# Antibody variants against a helix-turn-helix DNA binding domain protein

The target was a helix-turn-helix DNA binding domain protein: MASKAKCETTEYAGMLRRMIRAYGRRVGDADVEDLAVMLEVQRELDAAIQAAVDSQRENHGRSWADIARATGTSRQAAQKKYGV

The starting antibody Fv, with VH and VL each numbered sequentially, was: VH: EVQLVESGGGLVQPGGSLRLSCAASGFFFNIFSMNWVRQAPGKGLEWVGEIRSKSSSYTTHYAESVKGRFTISRDDSKNSLYLQMNSLKTEDTAVYYCARFTSYSTDGGPGGGGLDPWGQGTTVTVSS VL: DIVMTQTPLSLSVTPGQPASISCKSSQSLLDEFETSLLNWVLQKPGQSPQRLIYEATMRLSGVPDRFSGSGSGTDFTLKISRVEAEDVGVYYCMQVYSRPTFGQGTKLEIK

In silico complex, binder last:
Amino acid sequence: MASKAKCETTEYAGMLRRMIRAYGRRVGDADVEDLAVMLEVQRELDAAIQAAVDSQRENHGRSWADIARATGTSRQAAQKKYGV
Amino acid sequence: EVQLVESGGGLVQPGGSLRLSCAASGFFFNIFSMNWVRQAPGKGLEWVGEIRSKSSSYTTHYAESVKGRFTISRDDSKNSLYLQMNSLKTEDTAVYYCARFTSYSTDGGPGGGGLDPWGQGTTVTVSS
Amino acid sequence: DIVMTQTPLSLSVTPGQPASISCKSSQSLLDEFETSLLNWVLQKPGQSPQRLIYEATMRLSGVPDRFSGSGSGTDFTLKISRVEAEDVGVYYCMQVYSRPTFGQGTKLEIK
Repeated sequence: MASKAKCETTEYAGMLRRMIRAYGRRVGDADVEDLAVMLEVQRELDAAIQAAVDSQRENHGRSWADIARATGTSRQAAQKKYGV
Repeated sequence: EVQLVESGGGLVQPGGSLRLSCAASGFFFNIFSMNWVRQAPGKGLEWVGEIRSKSSSYTTHYAESVKGRFTISRDDSKNSLYLQMNSLKTEDTAVYYCARFTSYSTDGGPGGGGLDPWGQGTTVTVSS
Repeated sequence: DIVMTQTPLSLSVTPGQPASISCKSSQSLLDEFETSLLNWVLQKPGQSPQRLIYEATMRLSGVPDRFSGSGSGTDFTLKISRVEAEDVGVYYCMQVYSRPTFGQGTKLEIK
């Protein structure tokens, strides 16, 4: 089976941002109750961020200082937000 | 401050070789695709090629006009991008720019794909 | 490769008057999210290129609001509502739907 090169992570993020903007326009013209589903999607993104931090820590040996540098926070703030 | 600085341009004879460098600062260089774009004297902009980040296995792509003669590489530990130019032709005479491909605005707006920023350029002259 | 065609190739404008530049692509630049992957880039005399507009209509921070992008799919326009002396240079459209390609450039001069 031949494989193709993966989409770069930043390119993937660009696609996601465009999709999010389109979703907001669609919900804005839809029923007010569609906002509730949009908020659930937001919570799913928060969970995905947590899982990504966990993987960086567990599978790639990142320190809380590494996470803080990447997220633009202090080590203590990063550990408080994403730790136990 | 995000910056890109090219170097290594100069005068070279047809058939010769030259290696350009681009030093990056002010951003997480390792996560971005990096590009070379050139501009012949009095002419428009021409994309030369790209090298993707580690997340895309550092894959490279080239314009047909340079394929097989030019090689793009990067050293993420030095925040540096390179262009090795071999078998140079007079039509390769140009100012060579490095540029970052970004999926989001670096100035705080929503992200959008494009080349930003651009370096100041380095001049390559291929002449006998 | 996607061919980008600009018109006009040269434009001479009295200060304070509007300017309009057209760009057409050989195929649609729309992605699946209804976004046109088209940039406008300015190269001022003696300077390197700088990005003005992304996604056909979105100004980068610091770009004056007298610049506006419009259009979708294959037909795009950059307008300058009131041209100023600092606006002189060569304007390029650039697609990023695929490997980047540029229009021929439109040279804007003050007359």

Nothing was tested in the lab, and all structures and changes in binding are a model's predictions.

## The heavy-chain loops and CDR-L1

Under VH G113E, in CDR-H3, the predicted affinity moved upward. The glycine had made no lasting contact with the target, whereas the glutamate formed a salt bridge with target R18. That arginine lies on a helix with R17, R21 and R25, so an acid probably suited the positive surface. This mutant became the incumbent, the design on which the next was built.

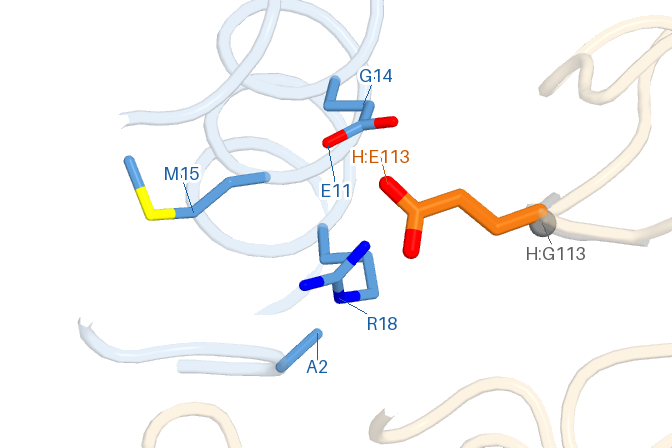
VH G113E beside target E11, G14, M15 and R18, with the old side chain in gray, the new one in orange and target residues in blue. The close-ups each come from a single predicted structure, whose polar contacts are dashed; the text goes by what most predictions agree on, which may be fewer bonds.

The VH S55E mutant, in CDR-H2, outperformed the incumbent in predicted binding. Serine had only grazed target E8 and T9. The longer glutamate lay against both and hydrogen-bonded to the backbone and side chain of T9, while VH R52 gained a salt bridge to target E8. The extra reach seems to have helped, and the substitution was kept.

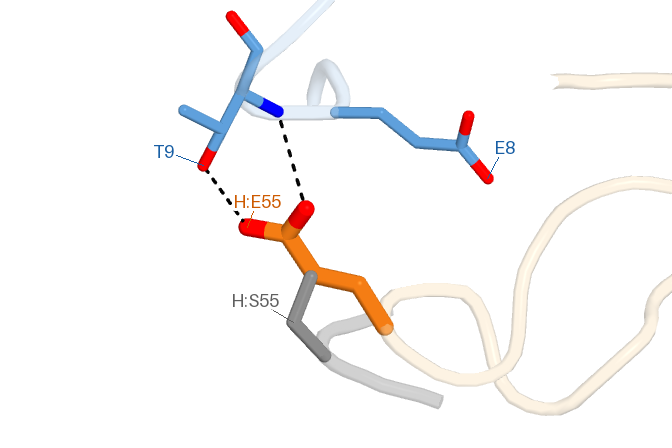
VH S55E with target E8 and T9.

With VH S53K in CDR-H2 and VL F33Y in CDR-L1 together, computed binding went down. The lysine kept the backbone hydrogen bond to target E8 but traded serine's side-chain bond to E8 for one to T10. The tyrosine rested on target R18 and M19, where phenylalanine had covered M15 and M19. Either change could have been responsible, and neither was retained.

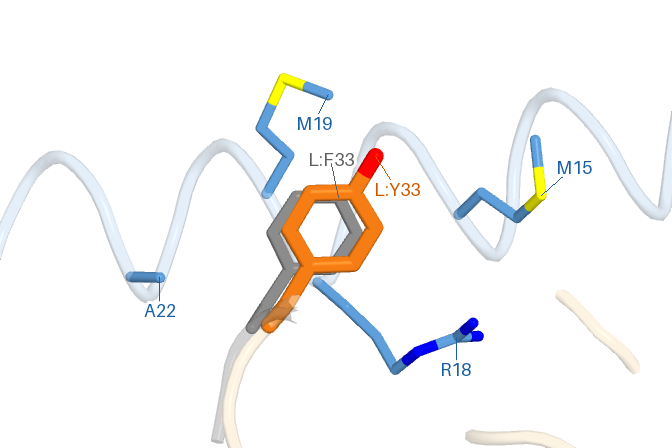
VL F33Y with target M15, R18, M19 and A22.

## Along the arginine-rich helix

Under VH E113W, the modelled affinity hardly moved. Tryptophan gave up the salt bridge to target R18 and the contact with G14, but settled against C7 and E11 and hydrogen-bonded to the E11 backbone. One set of interactions apparently made up for the other. The incumbent kept its glutamate.

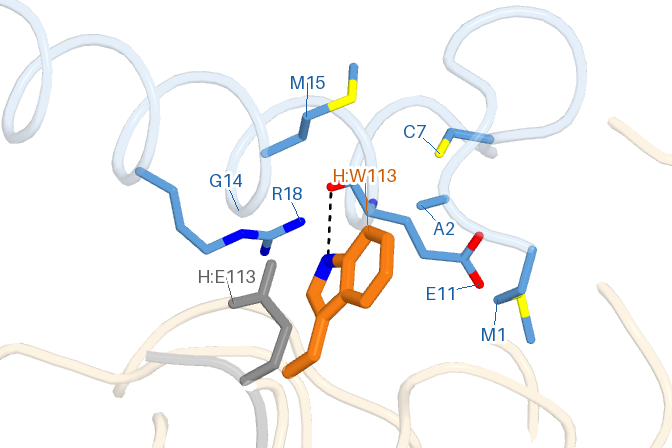
VH E113W with target C7, E11, G14, M15 and R18.

VL L37D, in CDR-L1, was predicted to underperform the incumbent and was set aside. Leucine had leaned on target R18, and aspartate found no stable partner. An acid near an arginine can look attractive, but arginine also has a hydrocarbon stem, and losing nonpolar contact with it may explain the decline.

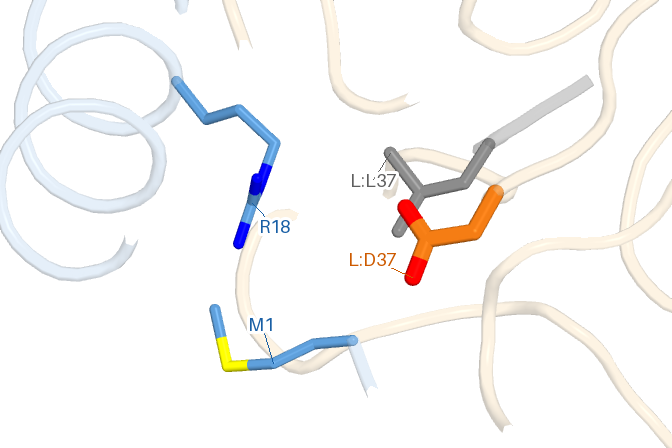
VL L37D with target M1 and R18.

With VH S103G, in CDR-H3, expected binding stayed put. The serine's side-chain hydrogen bond to target R17 disappeared while the backbone bond survived, which suggests that the hydroxyl had contributed little. The incumbent was unchanged.

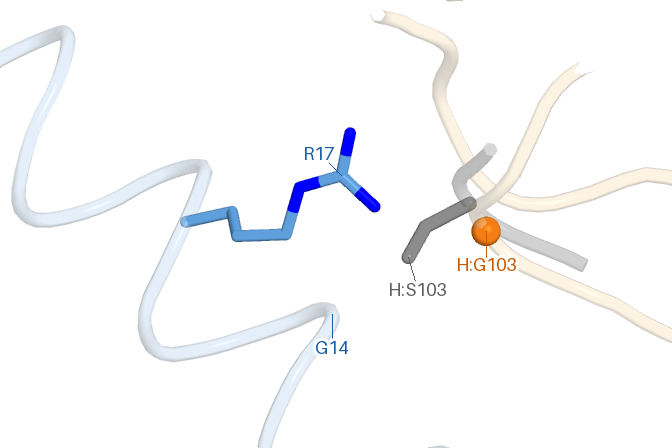
VH S103G with target G14 and R17.

Under the pair VH P110G in CDR-H3 and VL M58E in CDR-L2, predicted affinity remained about level. The proline's faint contact with target R17 vanished, while the glutamate formed a salt bridge to target R21 from a previously idle position. A more flexible CDR-H3 might have cancelled a gain from the new charge, but the substitutions were not tried separately. Neither was carried forward.

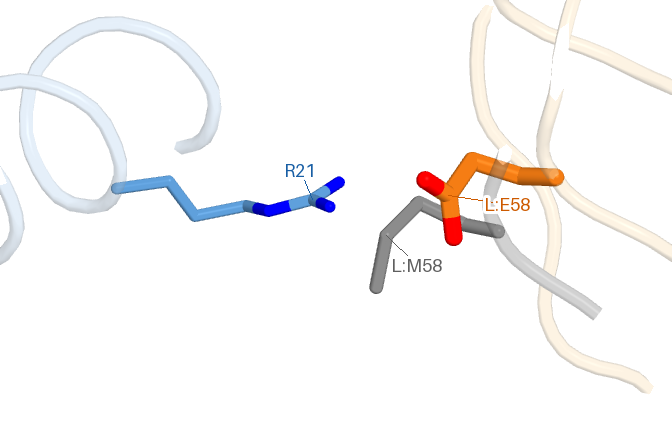
VL M58E with target R21.

## Around target E8 and R18

The VH R52Y mutant, in CDR-H2, roughly matched the incumbent in computed binding and was not adopted. Tyrosine stayed against target E8 but could not reproduce arginine's salt bridges to E8 and E11. Those charge pairs may have mattered less than simply covering E8.

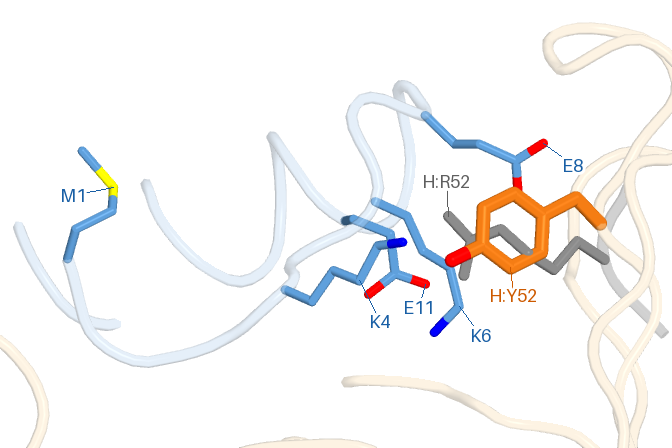
VH R52Y with target K4, K6, E8 and E11.

When VH E113Q was combined with VL L37E, predicted binding fell. The pair effectively moved a salt bridge with target R18 from VH to VL, leaving the glutamine only brushing that arginine and removing the leucine that had rested on it. The relocated bridge apparently did not repay those losses, though each substitution's share is unknown. The incumbent stood.

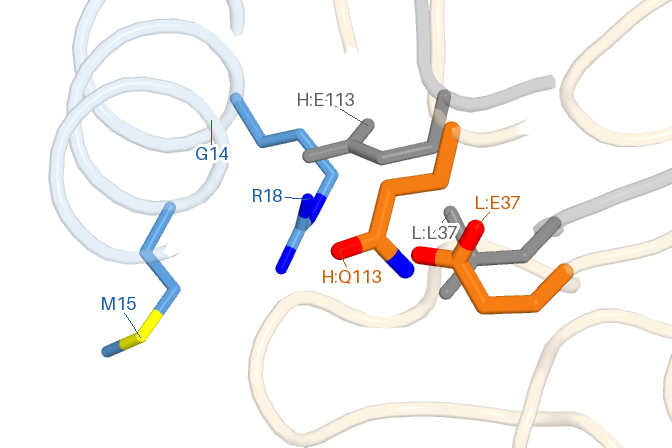
VH E113Q and VL L37E with target G14, M15 and R18.

Under VH S56K, in CDR-H2, the modelled affinity dropped sharply. Serine had hydrogen-bonded to target E8. Lysine lay against C7 and E8 but formed neither that bond nor a salt bridge, despite its complementary charge. A small, well-placed hydroxyl seems to have been worth much more here, and the serine stayed.

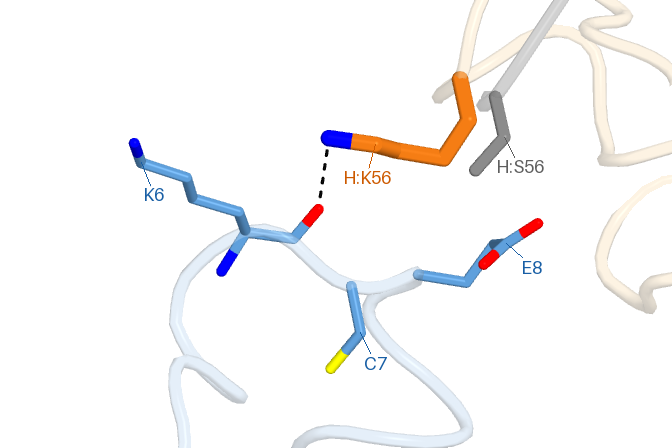
VH S56K with target K6, C7 and E8.

The VH E113L mutant trailed the incumbent in predicted binding and was discarded. Leucine lost the salt bridge to target R18 and the contact with G14, just as tryptophan had. The likely difference is that leucine picked up nothing in exchange.

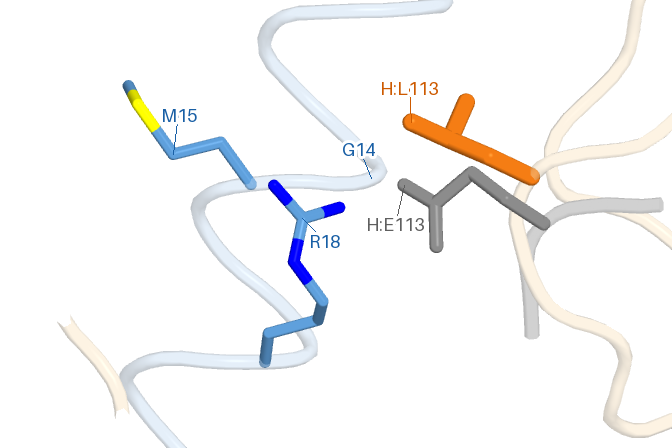
VH E113L with target G14, M15 and R18.

## CDR-L2 and target R21

With VL M58D, computed binding went up. Methionine had had no consistent partner, and aspartate formed a salt bridge to target R21. VH E113 and VL E55 also gained bridges to target R17, although VH Y104 lost touch with it. Charge complementarity is a plausible cause. Glutamate had produced the same bridges without a net gain, so either its length or the accompanying VH P110G may have held it back. The aspartate mutant became the incumbent.

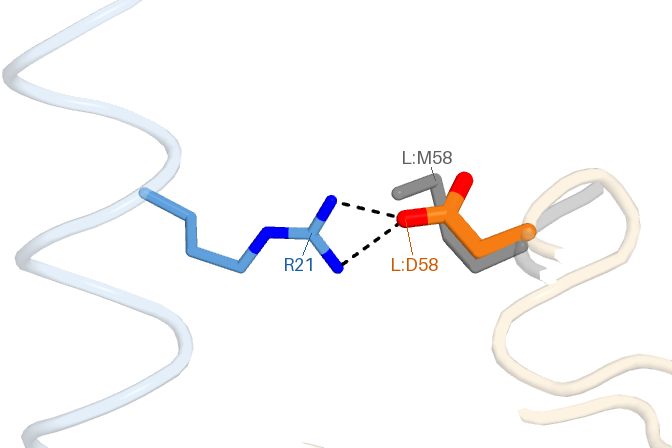
VL M58D with target R21.

## Small residues in the heavy-chain loops

Under VH S53D, the predicted affinity moved steeply downward. The backbone hydrogen bond to target E8 persisted, but a carboxylate now sat close to that glutamate in place of a hydrogen-bonding hydroxyl. VH S56 lost its bond to E8 as well. Repulsion between the acids probably unsettled the site, and the serine was retained.

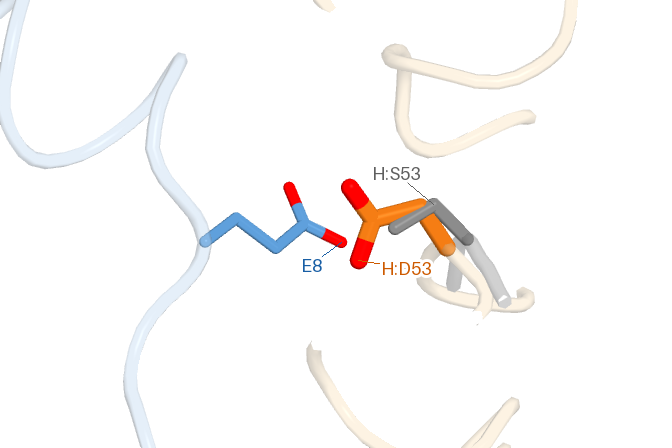
VH S53D with target E8.

The VH G112D mutant, in CDR-H3, fell far short of the incumbent in modelled binding and was dropped. Glycine had just skimmed target R17. Aspartate came near R17, R18 and R21 without bridging to any, and neighbouring VH E113 lost its bridge to R17 and its contact with G14. The loop may have depended on glycine's small size or backbone freedom.

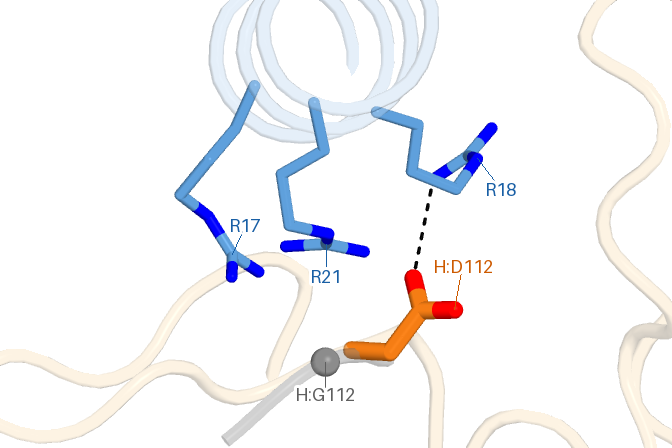
VH G112D with target R17, R18 and R21.

With VH G112W at the same position, expected binding went down, though less severely. Tryptophan added contact with target G14 and R17, while VH F32 lost contact with target T10. The contacts alone do not clearly explain the decline, but it again fits a preference for glycine, which remained in place.

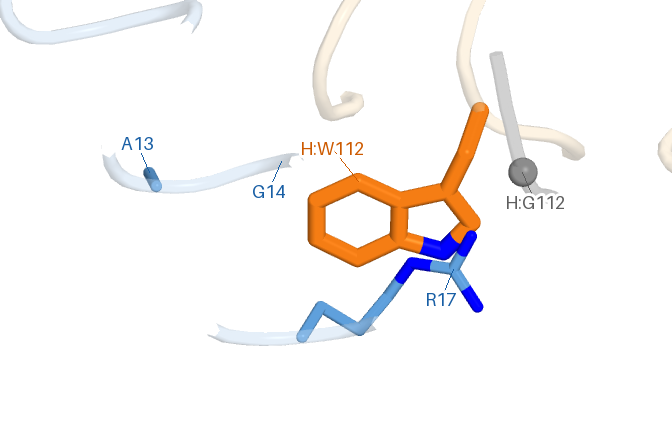
VH G112W with target A13, G14 and R17.

## CDR-H1 and CDR-L3

Under VH S33I in CDR-H1 together with VL Y97F in CDR-L3, the predicted affinity rose. Serine had scarcely reached target E8, whereas isoleucine fitted against both E8 and E11. Neither aromatic residue at VL 97 made sustained contact with the target. Better filling of the space by isoleucine is a tempting explanation, but no mutant separated the two effects. Both substitutions were kept.

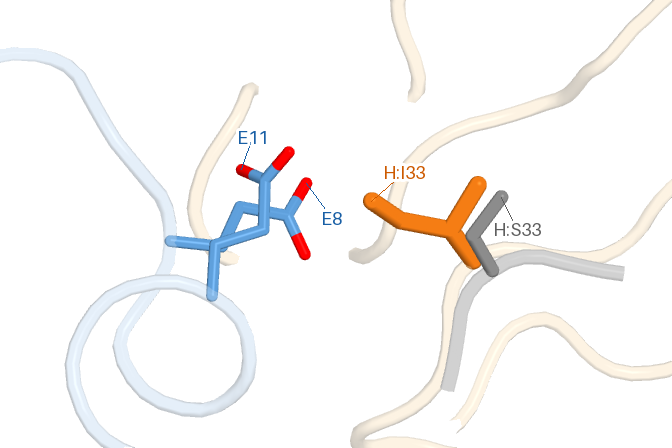
VH S33I with target E8 and E11.

## The whole interface

The best design of the series carried VH S33I, S55E and G113E with VL M58D and Y97F. It was predicted to bind far better than the start, and its interface was modelled with confidence.

Its sequence was: VH: EVQLVESGGGLVQPGGSLRLSCAASGFFFNIFIMNWVRQAPGKGLEWVGEIRSKESSYTTHYAESVKGRFTISRDDSKNSLYLQMNSLKTEDTAVYYCARFTSYSTDGGPGGEGLDPWGQGTTVTVSS VL: DIVMTQTPLSLSVTPGQPASISCKSSQSLLDEFETSLLNWVLQKPGQSPQRLIYEATDRLSGVPDRFSGSGSGTDFTLKISRVEAEDVGVYYCMQVFSRPTFGQGTKLEIK

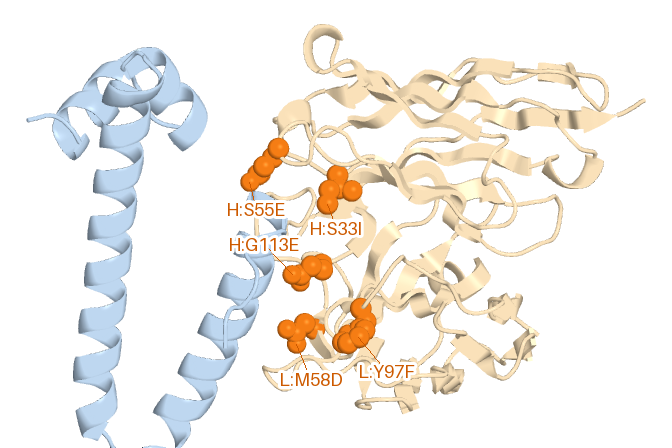
The final complex, with the target in pale blue, the binder in pale orange and the side chains that differ from the start as orange spheres.

Along the target's arginine-rich helix, the predictions favored acids placed where they could form salt bridges: VH E113 facing R17 and R18, and VL D58 facing R21, alongside the existing VL D31 and VL E55. Tryptophan was a comparable alternative at VH 113, but leucine was not. Nonpolar contact accompanied these charges, with VL L37 on target R18 and VL F33 across M15, R18 and M19.

Around target E8, the predictions favored small hydrogen-bonding serines at VH 53 and 56, and a glutamate at VH 55 long enough to engage target T9. VH 52 accepted either arginine or tyrosine. Isoleucine at VH 33 was favored in the company of phenylalanine at VL 97.

The changes to avoid, according to the model, were aspartate at VH 53 or VL 37, lysine at VH 56, and either tested replacement of VH G112. An opposite charge nearby was not enough to improve predicted binding. It appeared to help when the side chain could reach its partner without sacrificing a useful hydrogen bond, a nonpolar contact or the shape of a loop.